Designing a nanobody against a Providencia prophage protein

The target is a prophage protein from Providencia: MKKHEKTTQLRLLDEAKEINEEIQSLMFPILTAVENEAESDTYFMLRAVSRLLKNQFIEFERIEGVMK

The starting nanobody, numbered sequentially like the target, is: EVQLVESGGGVVQPGRSLRLSCAASGFTLSDHIMHWVRQAPGKGLEWIGNIFKRGITLYNPSLKSLVTISRDDSTNTLYLQMNSLRAEDTAIYYCARFDGRSSTDLYWGKGTLVTVSS

This is the structural model for those sequences.
Amino acid sequence: MKKHEKTTQLRLLDEAKEINEEIQSLMFPILTAVENEAESDTYFMLRAVSRLLKNQFIEFERIEGVMK
Amino acid sequence: EVQLVESGGGVVQPGRSLRLSCAASGFTLSDHIMHWVRQAPGKGLEWIGNIFKRGITLYNPSLKSLVTISRDDSTNTLYLQMNSLRAEDTAIYYCARFDGRSSTDLYWGKGTLVTVSS
């Protein structure tokens, strides 16, 4: 892979990771609001979404490691 | 060592404005998503808002017209401007760093107490 193309691909990956981090950071206020309402089914589902977002970030990091 | 130290709290009269500071050390603020959160006596945590790495801000809709979050990268300091304070704004105010790689999700400051009282 040419160095210029690899650098461009890494920048695009950084943008995807940033969007993921932005979504993950919003899970904190969402979970806090739902936890205060004490509804367990909605809270459980949102915690599952949060876990999936963390897993996606880890996969982005692994992809980045292979590219570097 | 990572540290977040809030300041600017104290006793303030209703209707007044107050600016809180969060001095960060051990990391660069603009590399992280930062939050302001408060906890009134006997209440749960209430999210105030955040600032993303590129400086875009989001706010709790119930507080949006009353608060402004900003960041000074040259001093590595996060700010919370609060206007038209009322007694219900009495709380401990925290800044917090989002850490998407940590099971705890957030790194918390020590907090600063704001008391709105005549």

All structures and binding outcomes here are computed predictions, not measurements.

1. Q: Does the R54K variant hold on to the target more tightly than the starting design, our first reference? A: Seemingly not; its predicted grip loosens. Arg54, in the binder's CDR2, forms a salt bridge with target Glu18. Lysine keeps the positive charge but lacks arginine's broad guanidinium group, which may matter here. The candidate cannot be placed reliably on the target, so that explanation is tentative.

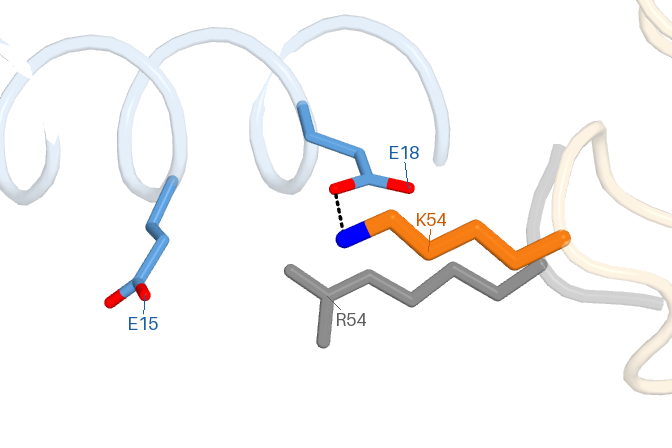
R54K near target Glu15 and Glu18, with the old side chain gray, the new one orange and target residues blue. These views use one predicted model apiece and draw its polar contacts as dashes; the discussion ignores those that don't recur across predictions.

2. Q: Would you expect S103A to destabilise the binder–target complex? A: No, its predicted stability stays about the same. Ser103, in CDR3, only grazes target Lys54, and alanine makes no lasting contact. The hydroxyl seems to contribute little in this setting, and the reference stands.

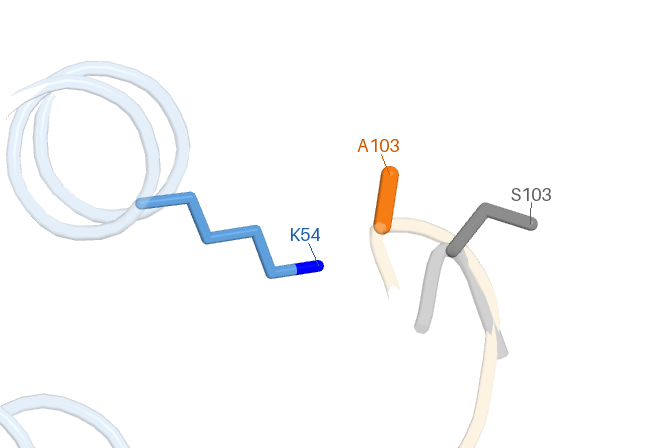
S103A beside target Lys54.

3. Q: Does R101G leave binding intact? A: Yes, predicted binding is essentially untouched. Arg101 in CDR3 lies against target Phe57 and Glu61, forming a salt bridge with the latter, whereas glycine makes a backbone hydrogen bond to target Gln24. Elsewhere, binder His35 and Phe98 gain contact with target Phe28 as Trp47 loses it, and binder Arg54 settles against Glu18. Binder Phe98 leaves Gln24, and Asp105 loses its salt bridge to target Lys54. Gains and losses appear to cancel, and Arg101 stays.

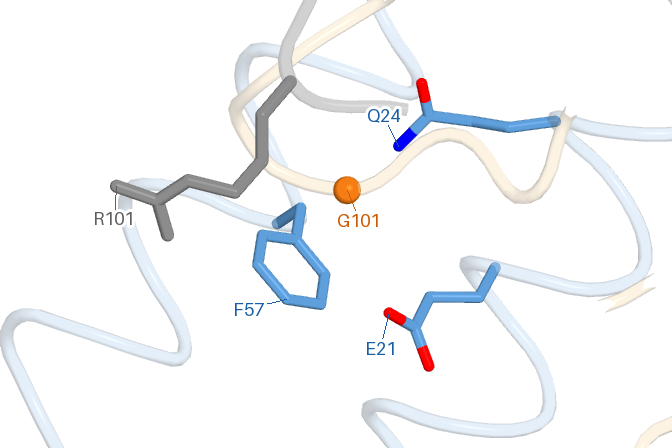
R101G with target Glu21, Gln24 and Phe57, the old binder overlaid on the new pose.

4. Q: Does F52M give this binder better affinity than the reference has? A: No, poorer predicted affinity. Phe52 in CDR2 rests on target Glu22, and with methionine no dependable binding arrangement emerges. Both side chains are hydrophobic, but a flat, rigid ring may cover the glutamate's carbon stem better than a flexible chain does.

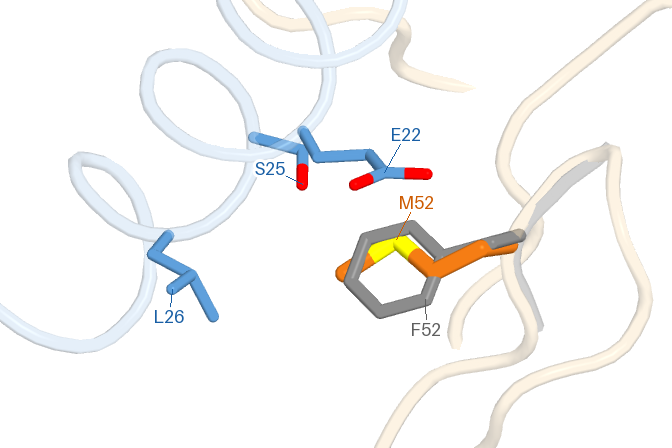
F52M among target Glu22, Ser25 and Leu26.

5. Q: Would I56T+D99E make the binder better? A: Probably not; it looks far worse in the prediction. Neither Ile56 in CDR2 nor Asp99 in CDR3 touches the target consistently, and the candidate's position is uncertain, so contacts do not explain the loss. Either residue might support the shape of its loop, but the two effects cannot be separated.

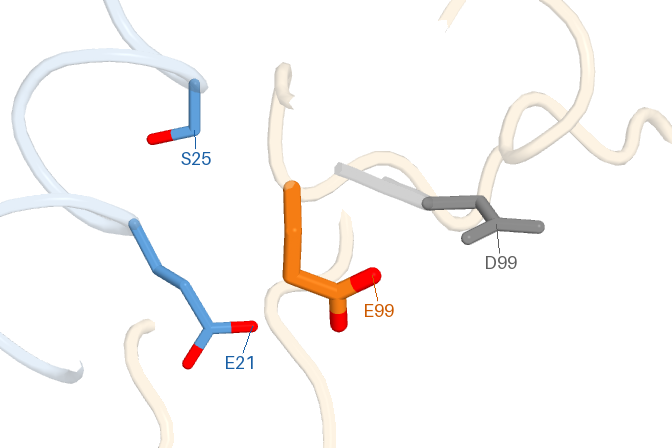
D99E near target Glu21 and Ser25, the variant overlaid on the earlier design's pose.

6. Q: Is binding increased, decreased or unchanged by F98M+D105E? A: About unchanged, as modelled. In CDR3, Met98 meets the same target residues as Phe98: Glu21, Gln24 and Ser25. Asp105, in the same loop, has a salt bridge to target Lys54, while the longer glutamate finds no steady partner. That bridge therefore looks dispensable, unless methionine is compensating. Neither substitution is kept.

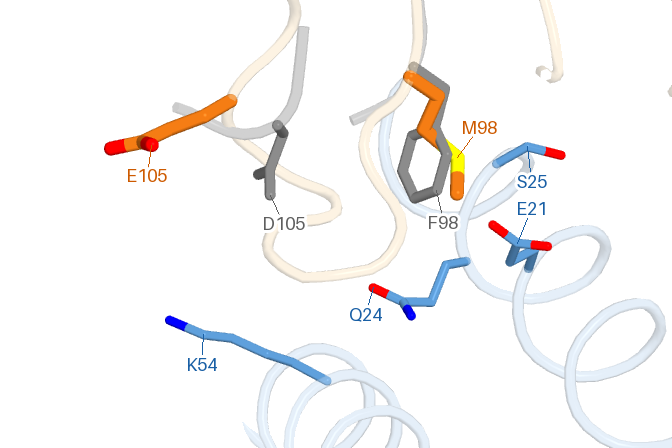
F98M+D105E with target Glu21, Gln24, Ser25 and Lys54.

7. Q: Does the F52T variant hold on to the target more tightly? A: Seemingly not; its predicted grip loosens greatly. The CDR2 ring lying on target Glu22 gives way to a short, polar, branched side chain, and no trustworthy placement remains. Alongside the milder loss with methionine, this suggests that position 52 needs reach and nonpolar surface, which the ring supplies best.

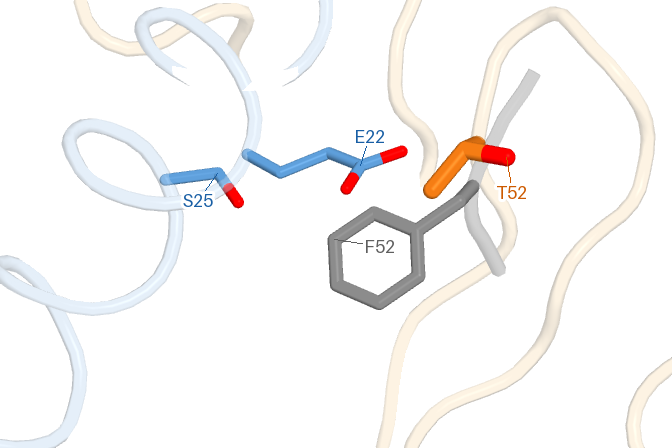
F52T beside target Glu22 and Ser25.

8. Q: Would you expect G100P to destabilise the complex? A: No, the complex is predicted to be stabilised. Gly100 in CDR3 only brushes target Gln24 and Lys54. Proline presses against target Glu21 and Phe57, and its backbone forms a hydrogen bond with target Lys54. Its ring adds nonpolar surface and restricts backbone motion, so it plausibly both fills a gap and steadies the loop. This candidate becomes the reference.

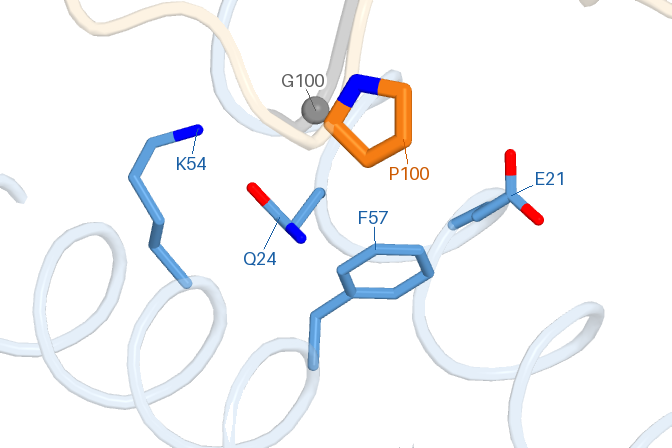
G100P among target Glu21, Gln24, Lys54 and Phe57.

9. Q: Does F98W+D105L leave binding intact? A: Yes, and it is predicted to improve it. Binder Phe98 contacts target Glu21, Gln24 and Ser25; the larger tryptophan trades Glu21 for Phe28 and adds a hydrogen bond to Gln24. At position 105, leucine gives up aspartate's salt bridge with target Lys54 to lie against Phe28 too, while binder Leu106 and Trp108 lose touch with that ring. Binder Lys53 and Arg101 gain packing against target Glu18 and Glu61 respectively, and binder Ser103 gains a hydrogen bond to Gln24. Better hydrophobic cover for Phe28 may explain the gain, though neither substitution can be credited alone. Both pass into the new reference.

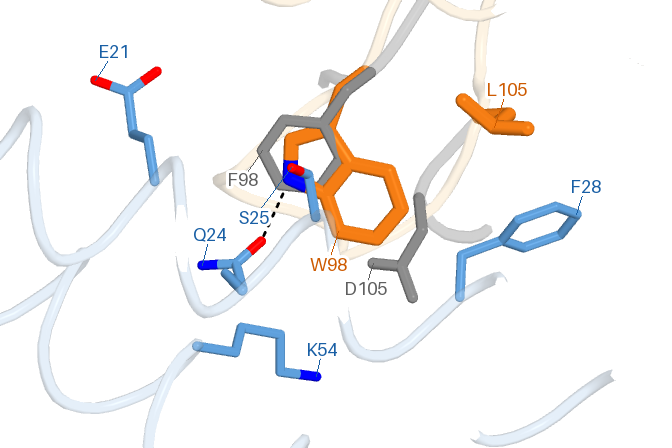
F98W+D105L with target Glu21, Gln24, Ser25, Phe28 and Lys54.

10. Q: Does L105Y give better affinity than the reference has? A: No, poorer computed affinity. Tyrosine at this CDR3 position still meets target Phe28, as leucine does. However, framework Trp47 loses its contact with Phe28, and binder Trp98 loses its hydrogen bond to target Gln24. The bulkier ring seems to keep its own contact at its neighbours' expense.

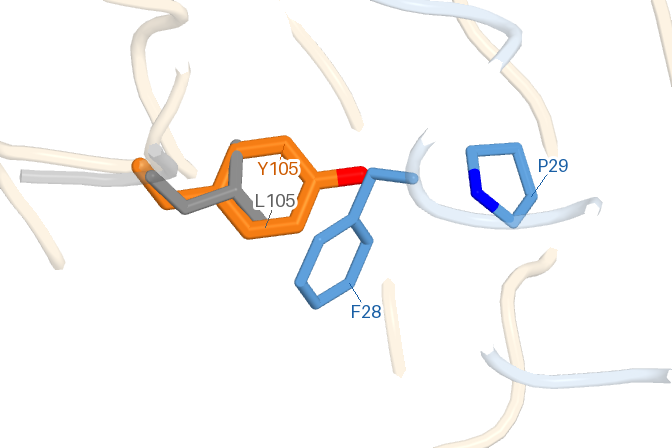
L105Y beside target Phe28 and Pro29.

11. Q: Would P100Y make the binder better? A: Probably not; its predicted binding looks far worse. Tyrosine retains proline's contacts with target Glu21 and Phe57 but lacks its backbone hydrogen bond, which in this reference goes to target Gln24. Binder Trp98 also loses its bond to Gln24, and both Trp98 and Trp47 come away from target Phe28. Proline's compact, constrained shape probably helps arrange CDR3 in a way that a large aromatic residue cannot.

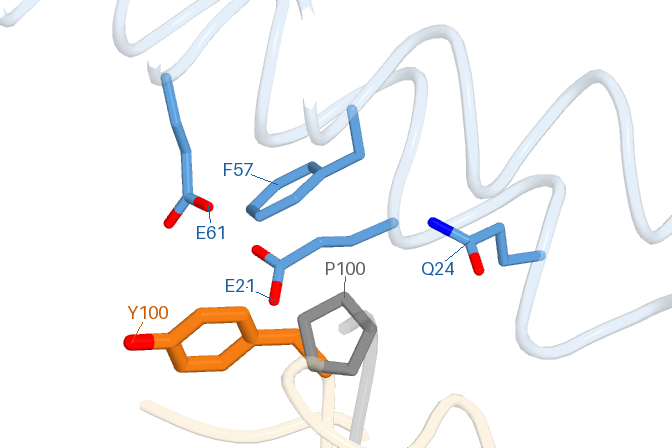
P100Y among target Glu21, Gln24, Phe57 and Glu61.

12. Q: Is binding increased, decreased or unchanged by S102T? A: Essentially unchanged, by prediction. Serine and threonine at this CDR3 position both just skim target Lys54. The extra methyl group apparently finds nothing to fill and nothing to clash with, and Ser102 stays.

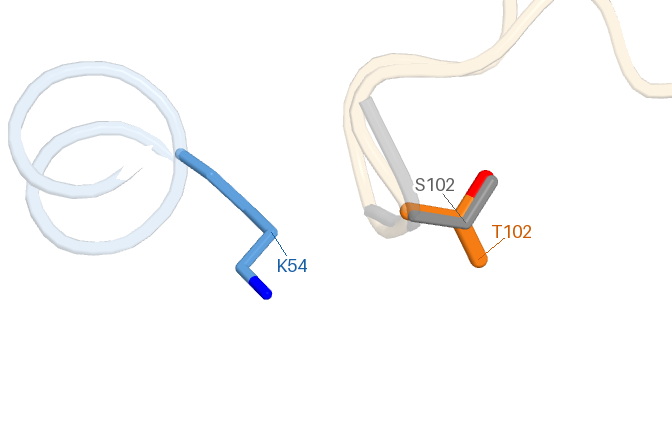
S102T beside target Lys54.

13. Q: Does the W98F+R101S variant hold on to the target more tightly? A: Seemingly not; its modelled grip loosens. In CDR3, Phe98 still leans on target Gln24 but lacks tryptophan's hydrogen bond to it and its contacts with Ser25 and Phe28. Ser101 exchanges arginine's packing against target Phe57 and Glu61, and the salt bridge, for glancing contact with target Lys54, Phe57 and Ile58. The earlier tolerance of R101G hints that losing tryptophan matters more, but that was a different background and neither substitution is isolated here.

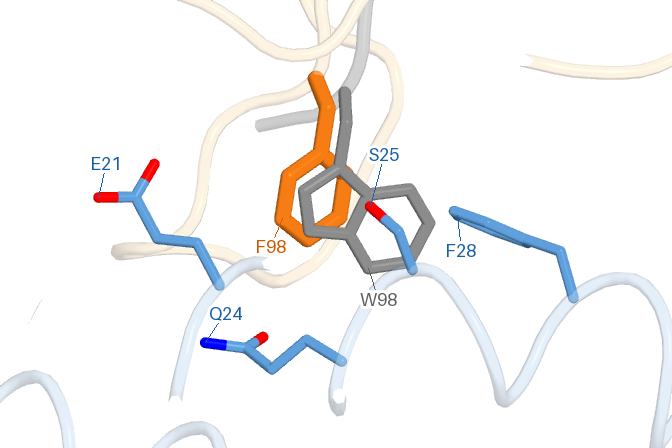
W98F with target Glu21, Gln24, Ser25 and Phe28.

14. Q: Would you expect R54K to destabilise the complex formed by the current reference? A: No, predicted stability stays much the same. Binder Arg54 both lies against target Glu18 and pairs with its charge, and lysine preserves the salt bridge. The same substitution hurts the starting design, so the improved CDR3 may make the interface less dependent on arginine's particular shape. Arg54 is retained.

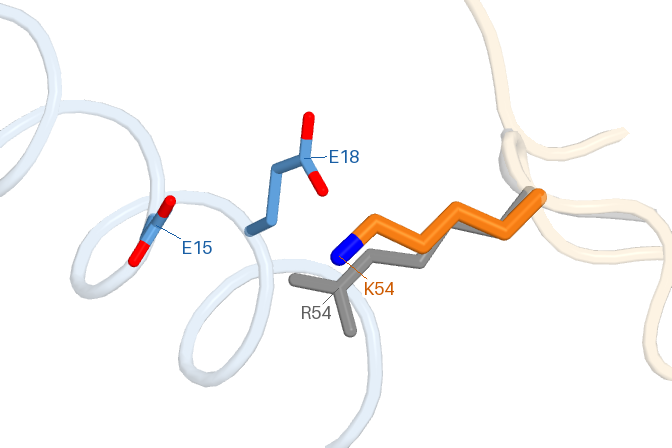
R54K near target Glu15 and Glu18.

15. Q: Does W98R+S102G leave binding intact? A: No, it severely impairs predicted binding. Binder Trp98 spans target Gln24, Ser25 and Phe28, whereas Ser102 hardly reaches target Lys54. The candidate has no convincing bound arrangement. Placing a charge against an uncharged, partly aromatic patch is a plausible cause, although glycine could also loosen CDR3.

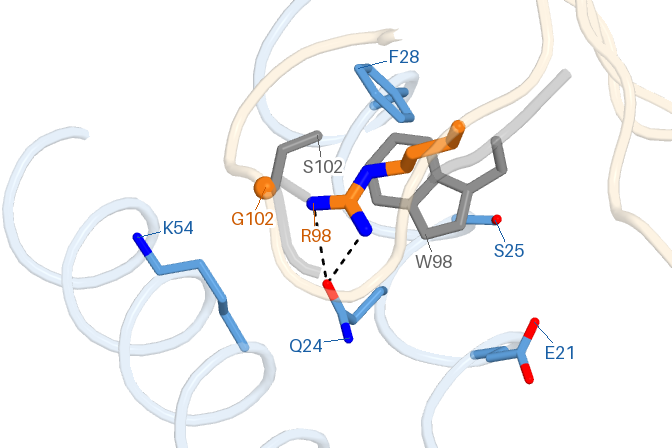
W98R+S102G with target Glu21, Gln24, Ser25, Phe28 and Lys54.

16. Q: Does L105W give better affinity than the reference has? A: No, poorer predicted affinity. Tryptophan maintains leucine's contact with target Phe28, but the hydrogen bond between binder Trp98 and target Gln24 disappears, as it does with Tyr105. Two aromatic replacements with similar effects suggest that room beside Trp98 is limited.

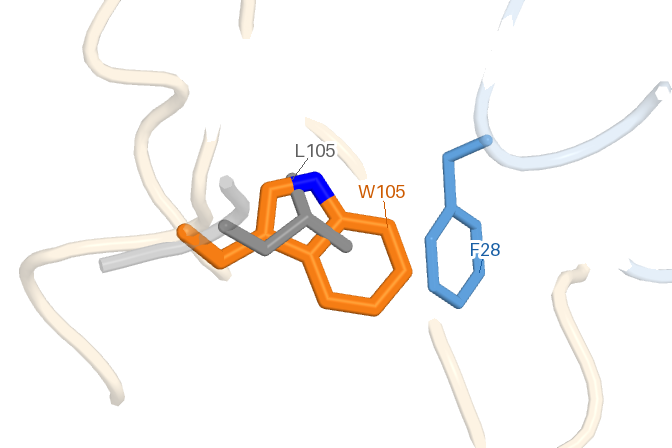
L105W beside target Phe28.

17. Q: Would L58N make the binder better? A: Probably, yes; predicted binding improves. Asparagine in CDR2 sits against target Leu26 just as leucine does, and a new hydrogen bond appears between binder Asn50 and target Ser25. The benefit may thus be indirect, with the polar amide helping to orient a neighbour. This candidate becomes the reference.

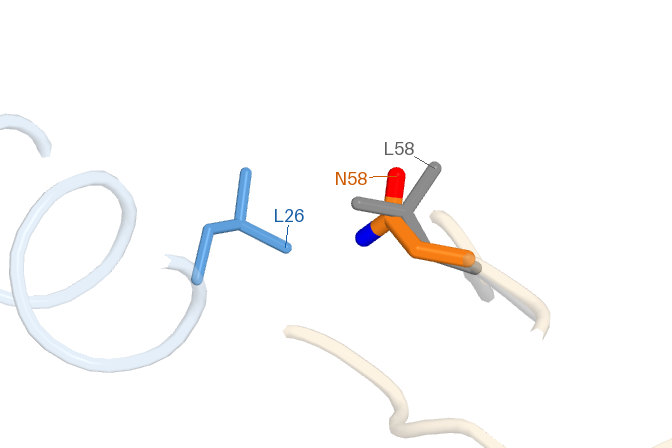
L58N beside target Leu26.

The best design overall carries L58N+F98W+G100P+D105L and is predicted to bind far better than the start, with a confidently modelled interface: EVQLVESGGGVVQPGRSLRLSCAASGFTLSDHIMHWVRQAPGKGLEWIGNIFKRGITNYNPSLKSLVTISRDDSTNTLYLQMNSLRAEDTAIYYCARWDPRSSTLLYWGKGTLVTVSS

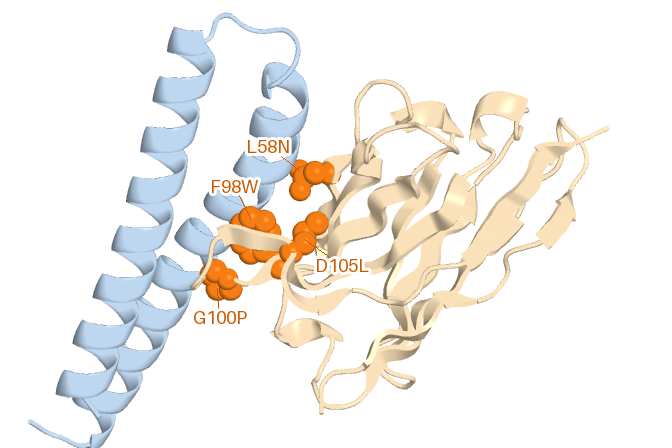
The whole final complex, with the target pale blue, the binder pale orange and the side chains that differ from the start as orange spheres.

The predictions favor a binder that covers the target's helical face from Glu18 to Pro29 and reaches across to Phe57 and Glu61. At the acidic end they favor positive side chains, with binder Arg54 pairing with target Glu18 and binder Lys53 with Glu21. Next to these they favor aromatic Phe52 over target Glu22 and Leu26, and polar Asn58, while binder Ile33, His35 and Asn50 gather around target Ser25.

Around target Phe28, the favored combination is a large aromatic Trp98 with a medium aliphatic Leu105, joined by framework Trp47. Compact, rigid Pro100 spans target Glu21 and Phe57. Binder Arg101 forms a salt bridge with target Glu61, and binder Ser103 hydrogen-bonds to target Gln24 and Ser50, although positions 101 to 103 each tolerate a single substitution in the backgrounds tried.

The predictions argue against methionine or threonine at binder position 52, tyrosine at 100 and bulky aromatics at 105. They also disfavor both paired substitutions that remove Trp98, as well as I56T+D99E, which shows that residues without steady target contacts are not necessarily free to change.